# Side-chain preferences of an antibody Fv against a RelE/StbE family toxin

The target is a bacterial mRNA interferase of the RelE/StbE family, the toxin of a type II toxin-antitoxin system. The site considered here spans helices, strands and a loop, and mixes hydrophobic side chains with basic and acidic ones.

Target sequence: MKFYRSNKFKKSYKKRILFNKNLEEQVDERIIRFSENPADPLLKDHALKGKLAGLRSFSITGDIRIVYKKESDLIILYDIGSHNQVYK

Starting Fv: VH: QVQLVQSGAEVKKPGSSVKVSCKASGGGFSRYAFHWVRQAPGQGLEWMGGISLIFGTTDYNQRFKGRVTITADESTSTAYMELSSLRSEDTAVYYCARTKSRFSLIIVLAYWGQGTLVTVSS VL: DIVMTQTPLSLSVTPGQPASISCRSSQSLDLLDGYSSLHWYLQKPGQSPQLLIYFSSSRASGVPDRFSGSGSGTDFTLKISRVEAEDVGVYYCMQSSENSATFGQGTKLEIK

Predicted complex (target, then binder):
């Protein structure tokens, strides 16, 4: 399983995650968990609807999630942030 | 715990090549980036390049003019640095280092190997 | 290319006294939201380098709170509030991006 960071994901990560030590560590832990078992109940992985149809989301902690698209063995990371930030 | 164990010291002739290994423990090898830093005797640290396994990318310091090749073997959790066309000024300790986190957009070298002395003697 | 300049190149400190090391870059290292891509490492005698400070002011795990980093733009400082014998070694600043890194030339700290 390989990951690709979109430009939007990189910008959101820098703005919302990079300078929060605890949050960055939680992102790493949840990416590991996702890599081992995407069906893990703690991730609450699900398909998105509406204008985000075709994308999926899984939880990092509390209100923070990753929005992504799966293409074969590639996970394309689209966005990261709170519910209000990523589902707008 | 993360440990980076490097291959032993080497003595090489000018014009030859050296390949230094760096075996990582602590799991998650394919999820991180590994970098190489060298230190000539009595000198400072010089970044050589790195490989990001999770993104499948490799980046090099252009000062080495394509003499450096960085690879990895996921099945053995081992990163490699090969330096070709060796010169006497390539005599140095070569360190491998792993990044702090895998999604960091900025290189931060949190875990270091013990170093490998490469001596290039005419 | 970004040039990193450290001052002083060497300093001797009486145990228990403070020490200060300066690092200057040829370009701004500021990131979005006010952080800087400037990091500090310590290489103790006969050892591999170890991370001390990352993003200008964040202490790495296990680093005592007598170490602090500050600065922005092109000017950065590492301070040791009370130097101990175990702090002897060479201190390096490093600027980085996602695909390159440059070290300063190092500052040797000795105990008087």
């Amino acid at each position: 399983m390989k990951f690709y960071r979109s430009n939007k994901f990189k910008k959101s990560y820098k703005k919302r995650i990079l300078f929060n030590k605890n949050l960055e560590e939680q992102v790493d832990e949840r990416i590991i968990r996702f890599s081992e078992n995407p069906a893990d109940p703690l991730l609450k992985d699900h398909a998105l609807k509406g204008k985000l149809a075709g994308l999926r989301s899984f939880s990092i902690t509390g209100d923070i999630r990753i929005v992504y698209k799966k293409e074969s063995d590639l996970i394309i990371l689209y966005d990261i942030g709170s519910h209000n930030q990523v589902y707008k | 715990q993360v440990q980076l164990v490097q291959s032993g010291a080497e003595v090489k002739k000018p014009g030859s090549s050296v390949k230094v290994s760096c075996k990582a423990s602590g799991g998650g090898f394919s999820r991180y980036a590994f970098h190489w830093v060298r230190q000539a005797p009595g000198q400072g640290l010089e970044w050589m390049g790195g490989i990001s396994l999770i993104f499948g990318t490799t980046d090099y310091n252009q000062r080495f003019k394509g003499r450096v090749t960085i690879t990895a073997d996921e099945s053995t959790s081992t990163a490699y640095m090969e330096l070709s066309s060796l010169r006497s000024e390539d005599t140095a300790v070569y360190y491998c280092a792993r990044t702090k986190s895998r999604f960091s957009l900025i290189i931060v070298l949190a875990y270091w190997g013990q170093g490998t002395l490469v001596t290039v003697s005419s | 290319d970004i040039v990193m300049t450290q001052t002083p190149l060497s300093l001797s400190v009486t145990p228990g006294q403070p020490a200060s090391i300066s690092c200057r870059s040829s370009q701004s290292l500021d990131l979005l939201d006010g952080y800087s891509s400037l990091h500090w490492y310590l290489q103790k005698p006969g050892q591999s380098p170890q991370l001390l400070i990352y993003f200008s002011s964040s202490r790495a795990s296990g680093v005592p709170d007598r170490f602090s980093g500050s600065g922005s733009g092109t000017d950065f400082t590492l301070k040791i509030s009370r130097v101990e014998a175990e702090d002897v070694g060479v201190y390096y600043c490093m600027q980085s991006s996602e695909n390159s890194a440059t070290f300063g030339q190092g500052t040797k700290l000795e105990i008087k």

Every structure and binding outcome below is a computational prediction, not a measurement. Numbering is sequential along each chain; binder residues are marked VH or VL, and unmarked residues belong to the target. Each round modifies the running best, and its mutations are carried forward only if they improve on it.

## 1. VH F55I and VL Y35L

Two aromatic residues become aliphatic: VH F55, which lies against target F3 and R5, and VL Y35, which rests on target F19. Carrying both mutations, the binder is predicted to interact more weakly than the starting design. No reliable pose emerges, so contacts cannot explain the loss, and neither mutation can be singled out.

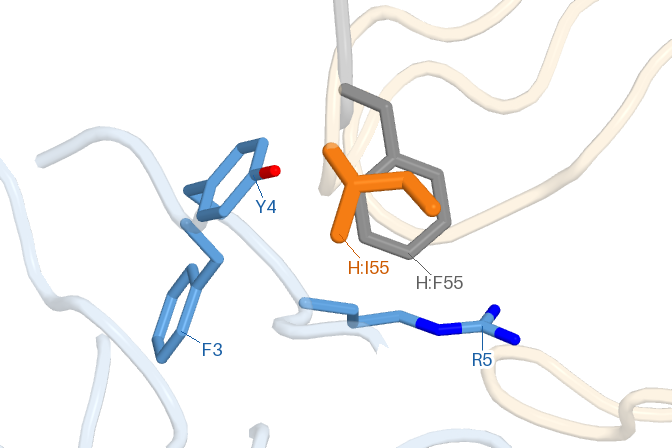
VH F55I near target F3, Y4 and R5, with the old side chain gray, the new one orange and target residues blue. Only one of the repeated predictions is pictured each time, with dashes for its possible hydrogen bonds; a bond that most other predictions lack is treated as absent in the text.

## 2. VL Y35R

Arginine replaces the CDR-L1 tyrosine that touches F19. This variant is predicted to show weaker binding than the running best. Its pose is uncertain, but a charged group is plausibly a poor neighbour for the hydrophobic target loop.

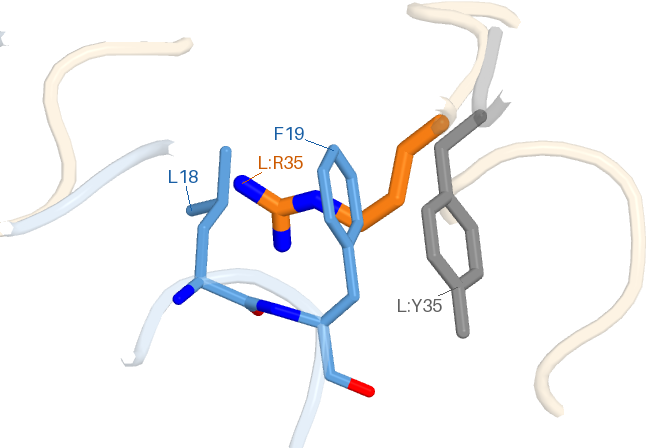
VL Y35R, laid onto the starting pose, beside target L18 and F19.

## 3. VH L105Y

VH L105 in CDR-H3, which lies along R5, K10 and K14, becomes tyrosine. Incorporating this mutation is expected to reduce affinity. The variant cannot be placed with confidence; the larger, rigid ring may fit poorly among these long side chains.

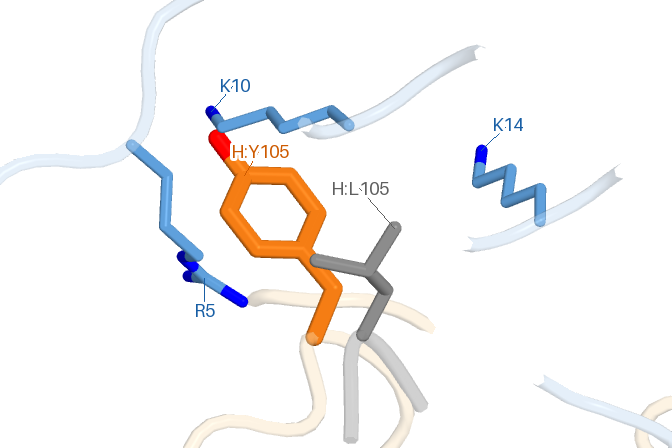
VH L105Y, laid onto the starting pose, with target R5, K10 and K14.

## 4. VL Y35D

The tyrosine against F19 now becomes a short, acidic aspartate. In the prediction, this binder underperforms the running best, again without a dependable pose. Since both charges fare poorly, the position probably prefers an uncharged side chain.

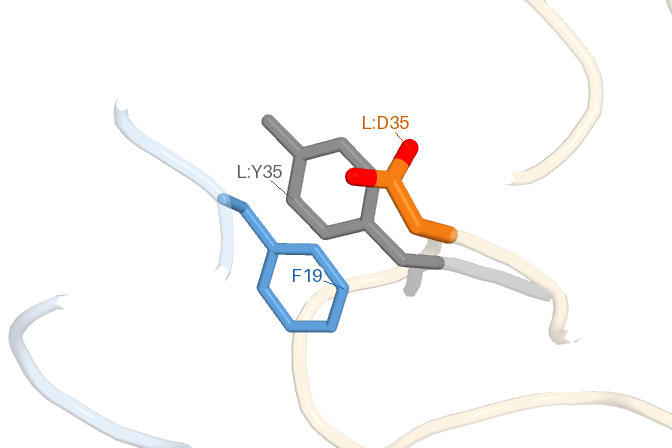
VL Y35D, laid onto the starting pose, beside target F19.

## 5. VH R102I

Isoleucine replaces VH R102, a CDR-H3 residue that hydrogen-bonds to the backbone of D28 and lies against D28, I31 and I32. With this mutation, the target is predicted to be held far more tightly, and the variant becomes the running best.

VH I102 touches the same helical residues and bonds to D28 through its own backbone. Nearby, VH Y32 now leans on D28 and hydrogen-bonds to it, while VH K100 gains a salt bridge with E24. A compact hydrophobe probably suits the two target isoleucines better than arginine does, and may let its neighbours settle against the acidic residues.

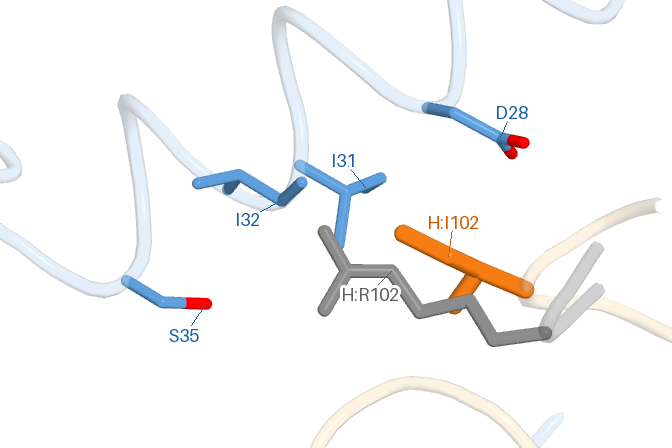
VH R102I with target D28, I31, I32 and S35.

## 6. VH L53I and VL Y54Q

VH L53 in CDR-H2 bonds through its backbone to K2, and the framework residue VL Y54 only grazes K21. Changing them to isoleucine and glutamine gives a computed loss in affinity.

The K2 bond survives, but VL Q54 makes no stable contact and VH F103 loses touch with F3. Either the new branching at VH 53 or the missing ring at VL 54 could disturb the surrounding loops.

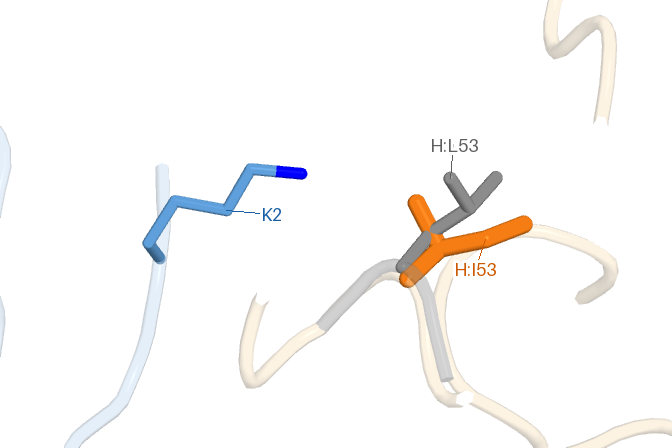
VH L53I beside target K2.

## 7. VH F55R and VL Y35W

Arginine replaces the CDR-H2 phenylalanine on F3 and R5, and tryptophan replaces the VL tyrosine on F19. The modelled interaction roughly matches that of the running best.

VL W35 still covers F19. VH R55 leaves F3 and brings its positive charge close to R5, and the hydrogen bonds from VH Y32 to D28, VH L53 to K2 and VL S61 to K21 disappear. The contacts do not explain why this costs so little.

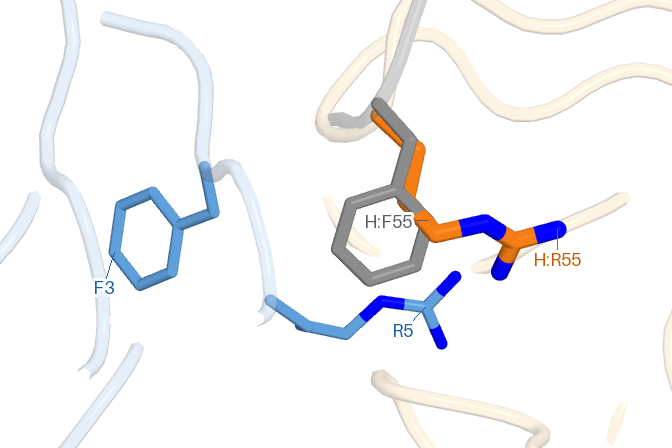
VH F55R with target F3 and R5.

## 8. VH K100D and VL Y35T

The charge of VH K100, the salt-bridge partner of E24, is reversed, while VL Y35 on F19 shrinks to threonine. This variant is expected to show far weaker binding than the running best.

VH D100 only brushes D28, VH Y32 loses its hold on D28, and VH S101 no longer rests against E24. VL T35 keeps its F19 contact, while VL D33 reaches F19 and VL Y54 settles on K21. An aspartate facing an acidic helix is the likelier cause, although it is not tested alone.

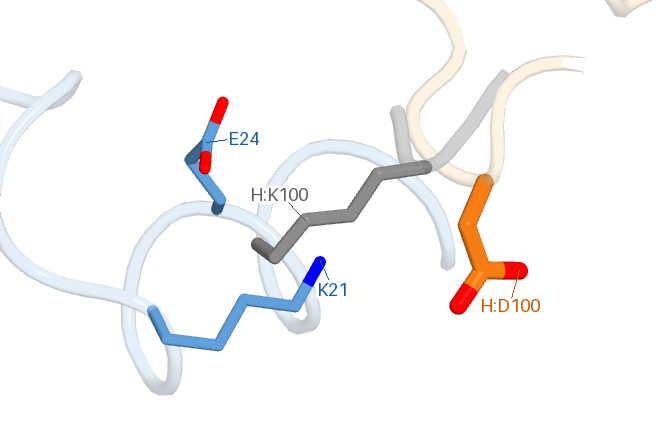
VH K100D with target K21 and E24.

## 9. VH F103I

VH F103 reaches into a largely hydrophobic pocket lined by F3, R5, F9, Y13, V27, I31 and L77, and its backbone bonds to R5. Incorporating isoleucine is expected to leave affinity about unchanged.

VH I103 retains only F9, Y13 and I31, while VH Y32 releases D28 and VH L53 loses its bond to K2. The pocket apparently does not require an aromatic ring.

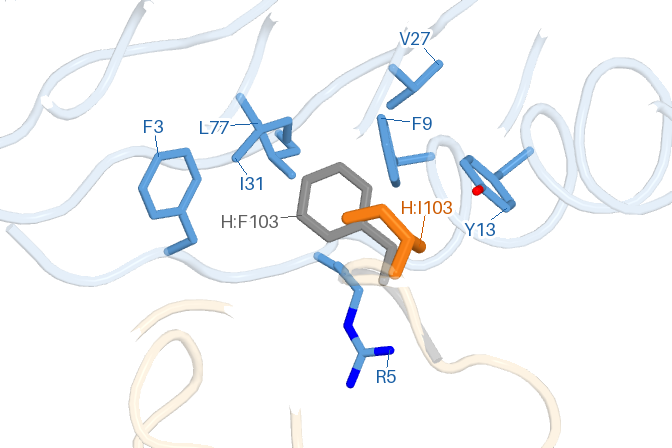
VH F103I among target F3, R5, F9, Y13, V27, I31 and L77.

## 10. VH R31F and VH F103L

VH R31 in CDR-H1, hydrogen-bonded to S35, becomes phenylalanine, and the pocket residue VH F103 becomes leucine. This binder is predicted to outbind the running best, and both mutations are carried forward.

VH F31 lies across I31, I32 and S35. VH L103 keeps the backbone bond to R5 and touches F9, Y13, I31 and L77, although VH L105 slips off Y13. The gain may come from covering more hydrophobic helix surface while keeping the pocket filled, but the two contributions cannot be separated.

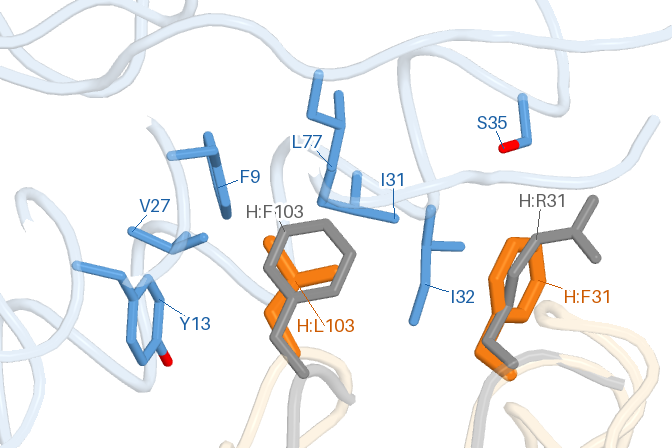
VH R31F and VH F103L with target F9, Y13, V27, I31, I32, S35 and L77.

## 11. VH I54V and VH S101K

Valine replaces VH I54, which contacts F3 and pairs with its backbone. Lysine replaces VH S101, which touches and hydrogen-bonds to E24. Should both be adopted, the target is expected to be held far more weakly.

VH V54 preserves the F3 interactions. VH K101 touches E24 without a hydrogen bond, and both the VH K100 salt bridge and the VH Y32 contacts with D28 vanish. Despite its complementary charge, the added lysine probably disrupts this polar network, though the valine may also contribute.

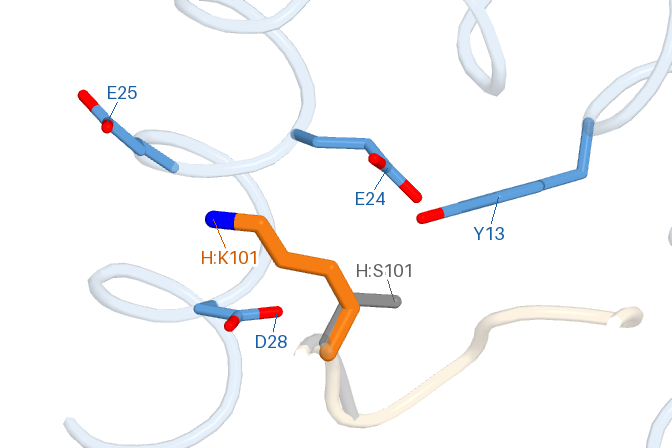
VH S101K with target Y13, E24, E25 and D28.

## 12. VH L105P and VL L32E

VH L105, against K10 and K14, becomes proline, and VL L32, against K14, K15 and F19, becomes glutamate. The computed result is a gain in affinity, and the pair joins the running best.

VH P105 keeps both lysine contacts and adds Y13, while VL E32 forms a salt bridge with K11; VH F31 loses contact with I31. Proline may stiffen CDR-H3 in a suitable shape, and glutamate complements the lysine-rich helix. Either or both could be responsible.

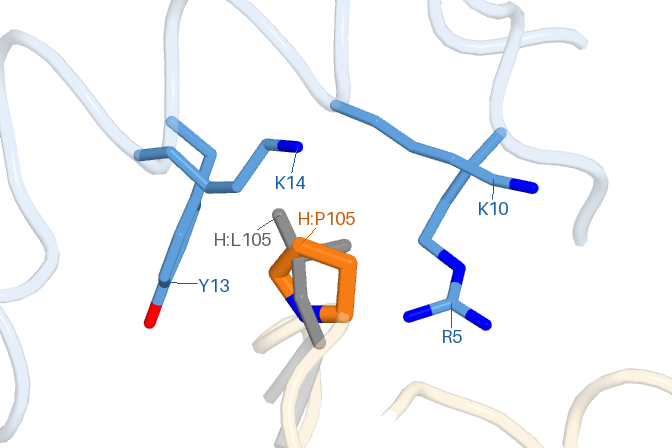
VH L105P with target R5, K10, Y13 and K14.

## 13. VL Y35L and VL F55Q

Leucine replaces VL Y35 on F19, and glutamine replaces VL F55, the CDR-L2 residue on L18 and F19. Carrying both, the binder forms a predicted interaction about as strong as that of the running best.

VL L35 touches both loop residues, and VL Q55 rests on L18 and bonds to its backbone. VH L103 gains V27 and VH I106 gains L18, while VH S101 eases away from E24. The new contacts may offset the lost rings.

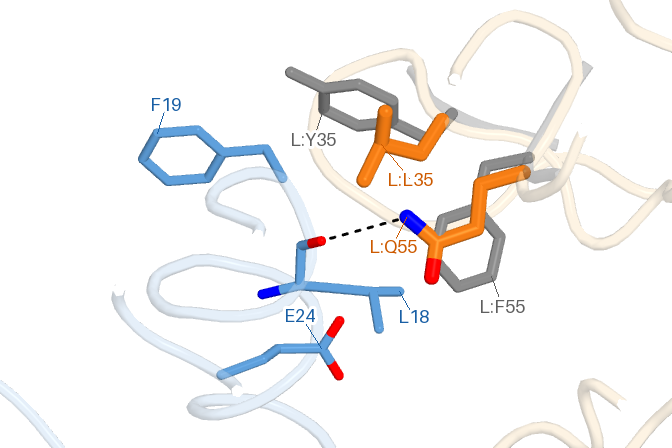
VL Y35L and VL F55Q with target L18, F19 and E24.

## 14. VL E32W and VL Y35T

Tryptophan replaces the VL glutamate paired with K11, and threonine replaces the VL tyrosine on F19. This variant is predicted to bind on par with the running best.

The salt bridge is gone, but VL W32 lies along K15, VL T35 still touches F19, and VH L103 reaches V27. Added packing may compensate for the lost charge pair. The tolerance of threonine here also points to VH K100D as the main liability in round 8.

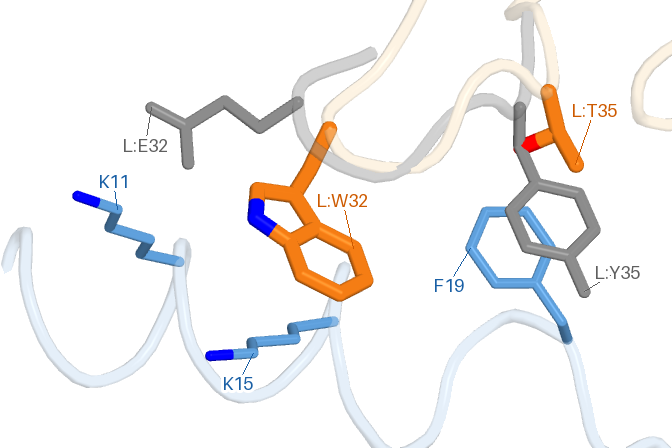
VL E32W and VL Y35T with target K11, K15 and F19.

## 15. VH S101W

VH S101, the small hydrogen-bonding partner of E24, becomes tryptophan. Incorporating it is not expected to alter affinity appreciably.

VH W101 spreads over E24 and D28, VH L103 gains V27, and VH I106 gains L18. This packing may balance the loss of the serine hydrogen bond, the VH K100 salt bridge and the contact between VL F55 and F19.

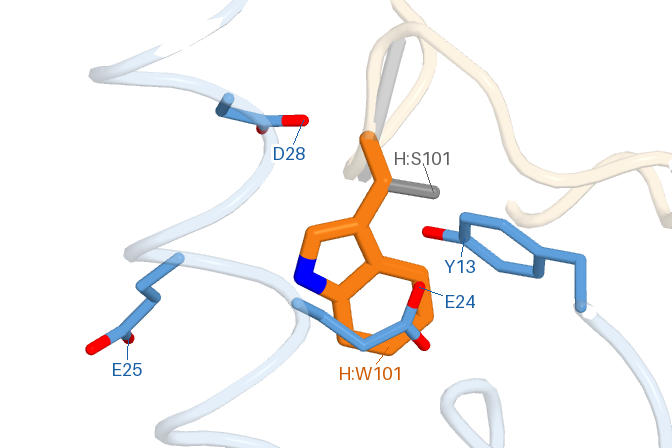
VH S101W with target Y13, E24, E25 and D28.

## The final design and what the target favours

The best design overall is that of round 12, carrying VH R31F, VH R102I, VH F103L, VH L105P and VL L32E. It is predicted to bind far better than the start, with a confidently modelled interface.

Final Fv: VH: QVQLVQSGAEVKKPGSSVKVSCKASGGGFSFYAFHWVRQAPGQGLEWMGGISLIFGTTDYNQRFKGRVTITADESTSTAYMELSSLRSEDTAVYYCARTKSILSPIIVLAYWGQGTLVTVSS VL: DIVMTQTPLSLSVTPGQPASISCRSSQSLDLEDGYSSLHWYLQKPGQSPQLLIYFSSSRASGVPDRFSGSGSGTDFTLKISRVEAEDVGVYYCMQSSENSATFGQGTKLEIK

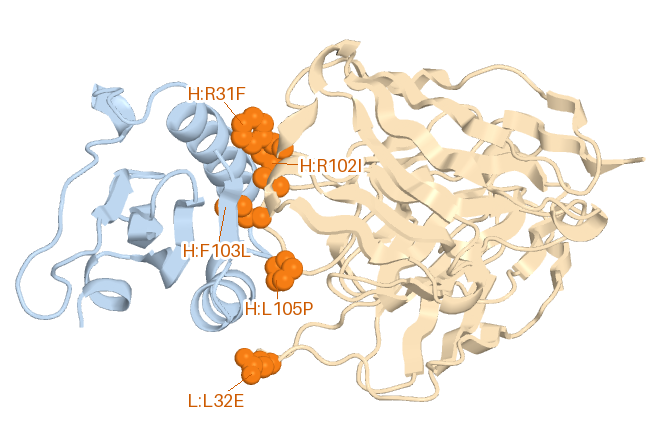
The final complex, with the target pale blue, the binder pale orange and the side chains that differ from the start as orange spheres.

The predictions favour a hydrophobic centre built on CDR-H3: isoleucine at VH 102 against I31 and I32, and a nonpolar residue, not necessarily aromatic, at VH 103 in the pocket. Phenylalanine at VH 31 and proline at VH 105 extend this surface, and glutamate at VL 32 meets K11, although each is supported only as part of a pair. At the edges, the CDR-H2 backbone bonds to the K2–F3 strand, and uncharged residues at VL 35 and VL 55 cover L18 and F19.

The acidic helix is well served by VH Y32 on D28 and by VH K100 and VH S101 on E24. Losing part of this network is tolerated, but both large predicted losses break the VH Y32 contacts and the salt bridge together. The models therefore argue against aspartate at VH 100 and lysine at VH 101, each tested with a second mutation. They also disfavour a charge at VL 35, tyrosine at VH 105, and the pairings of VH L53I with VL Y54Q and VH F55I with VL Y35L.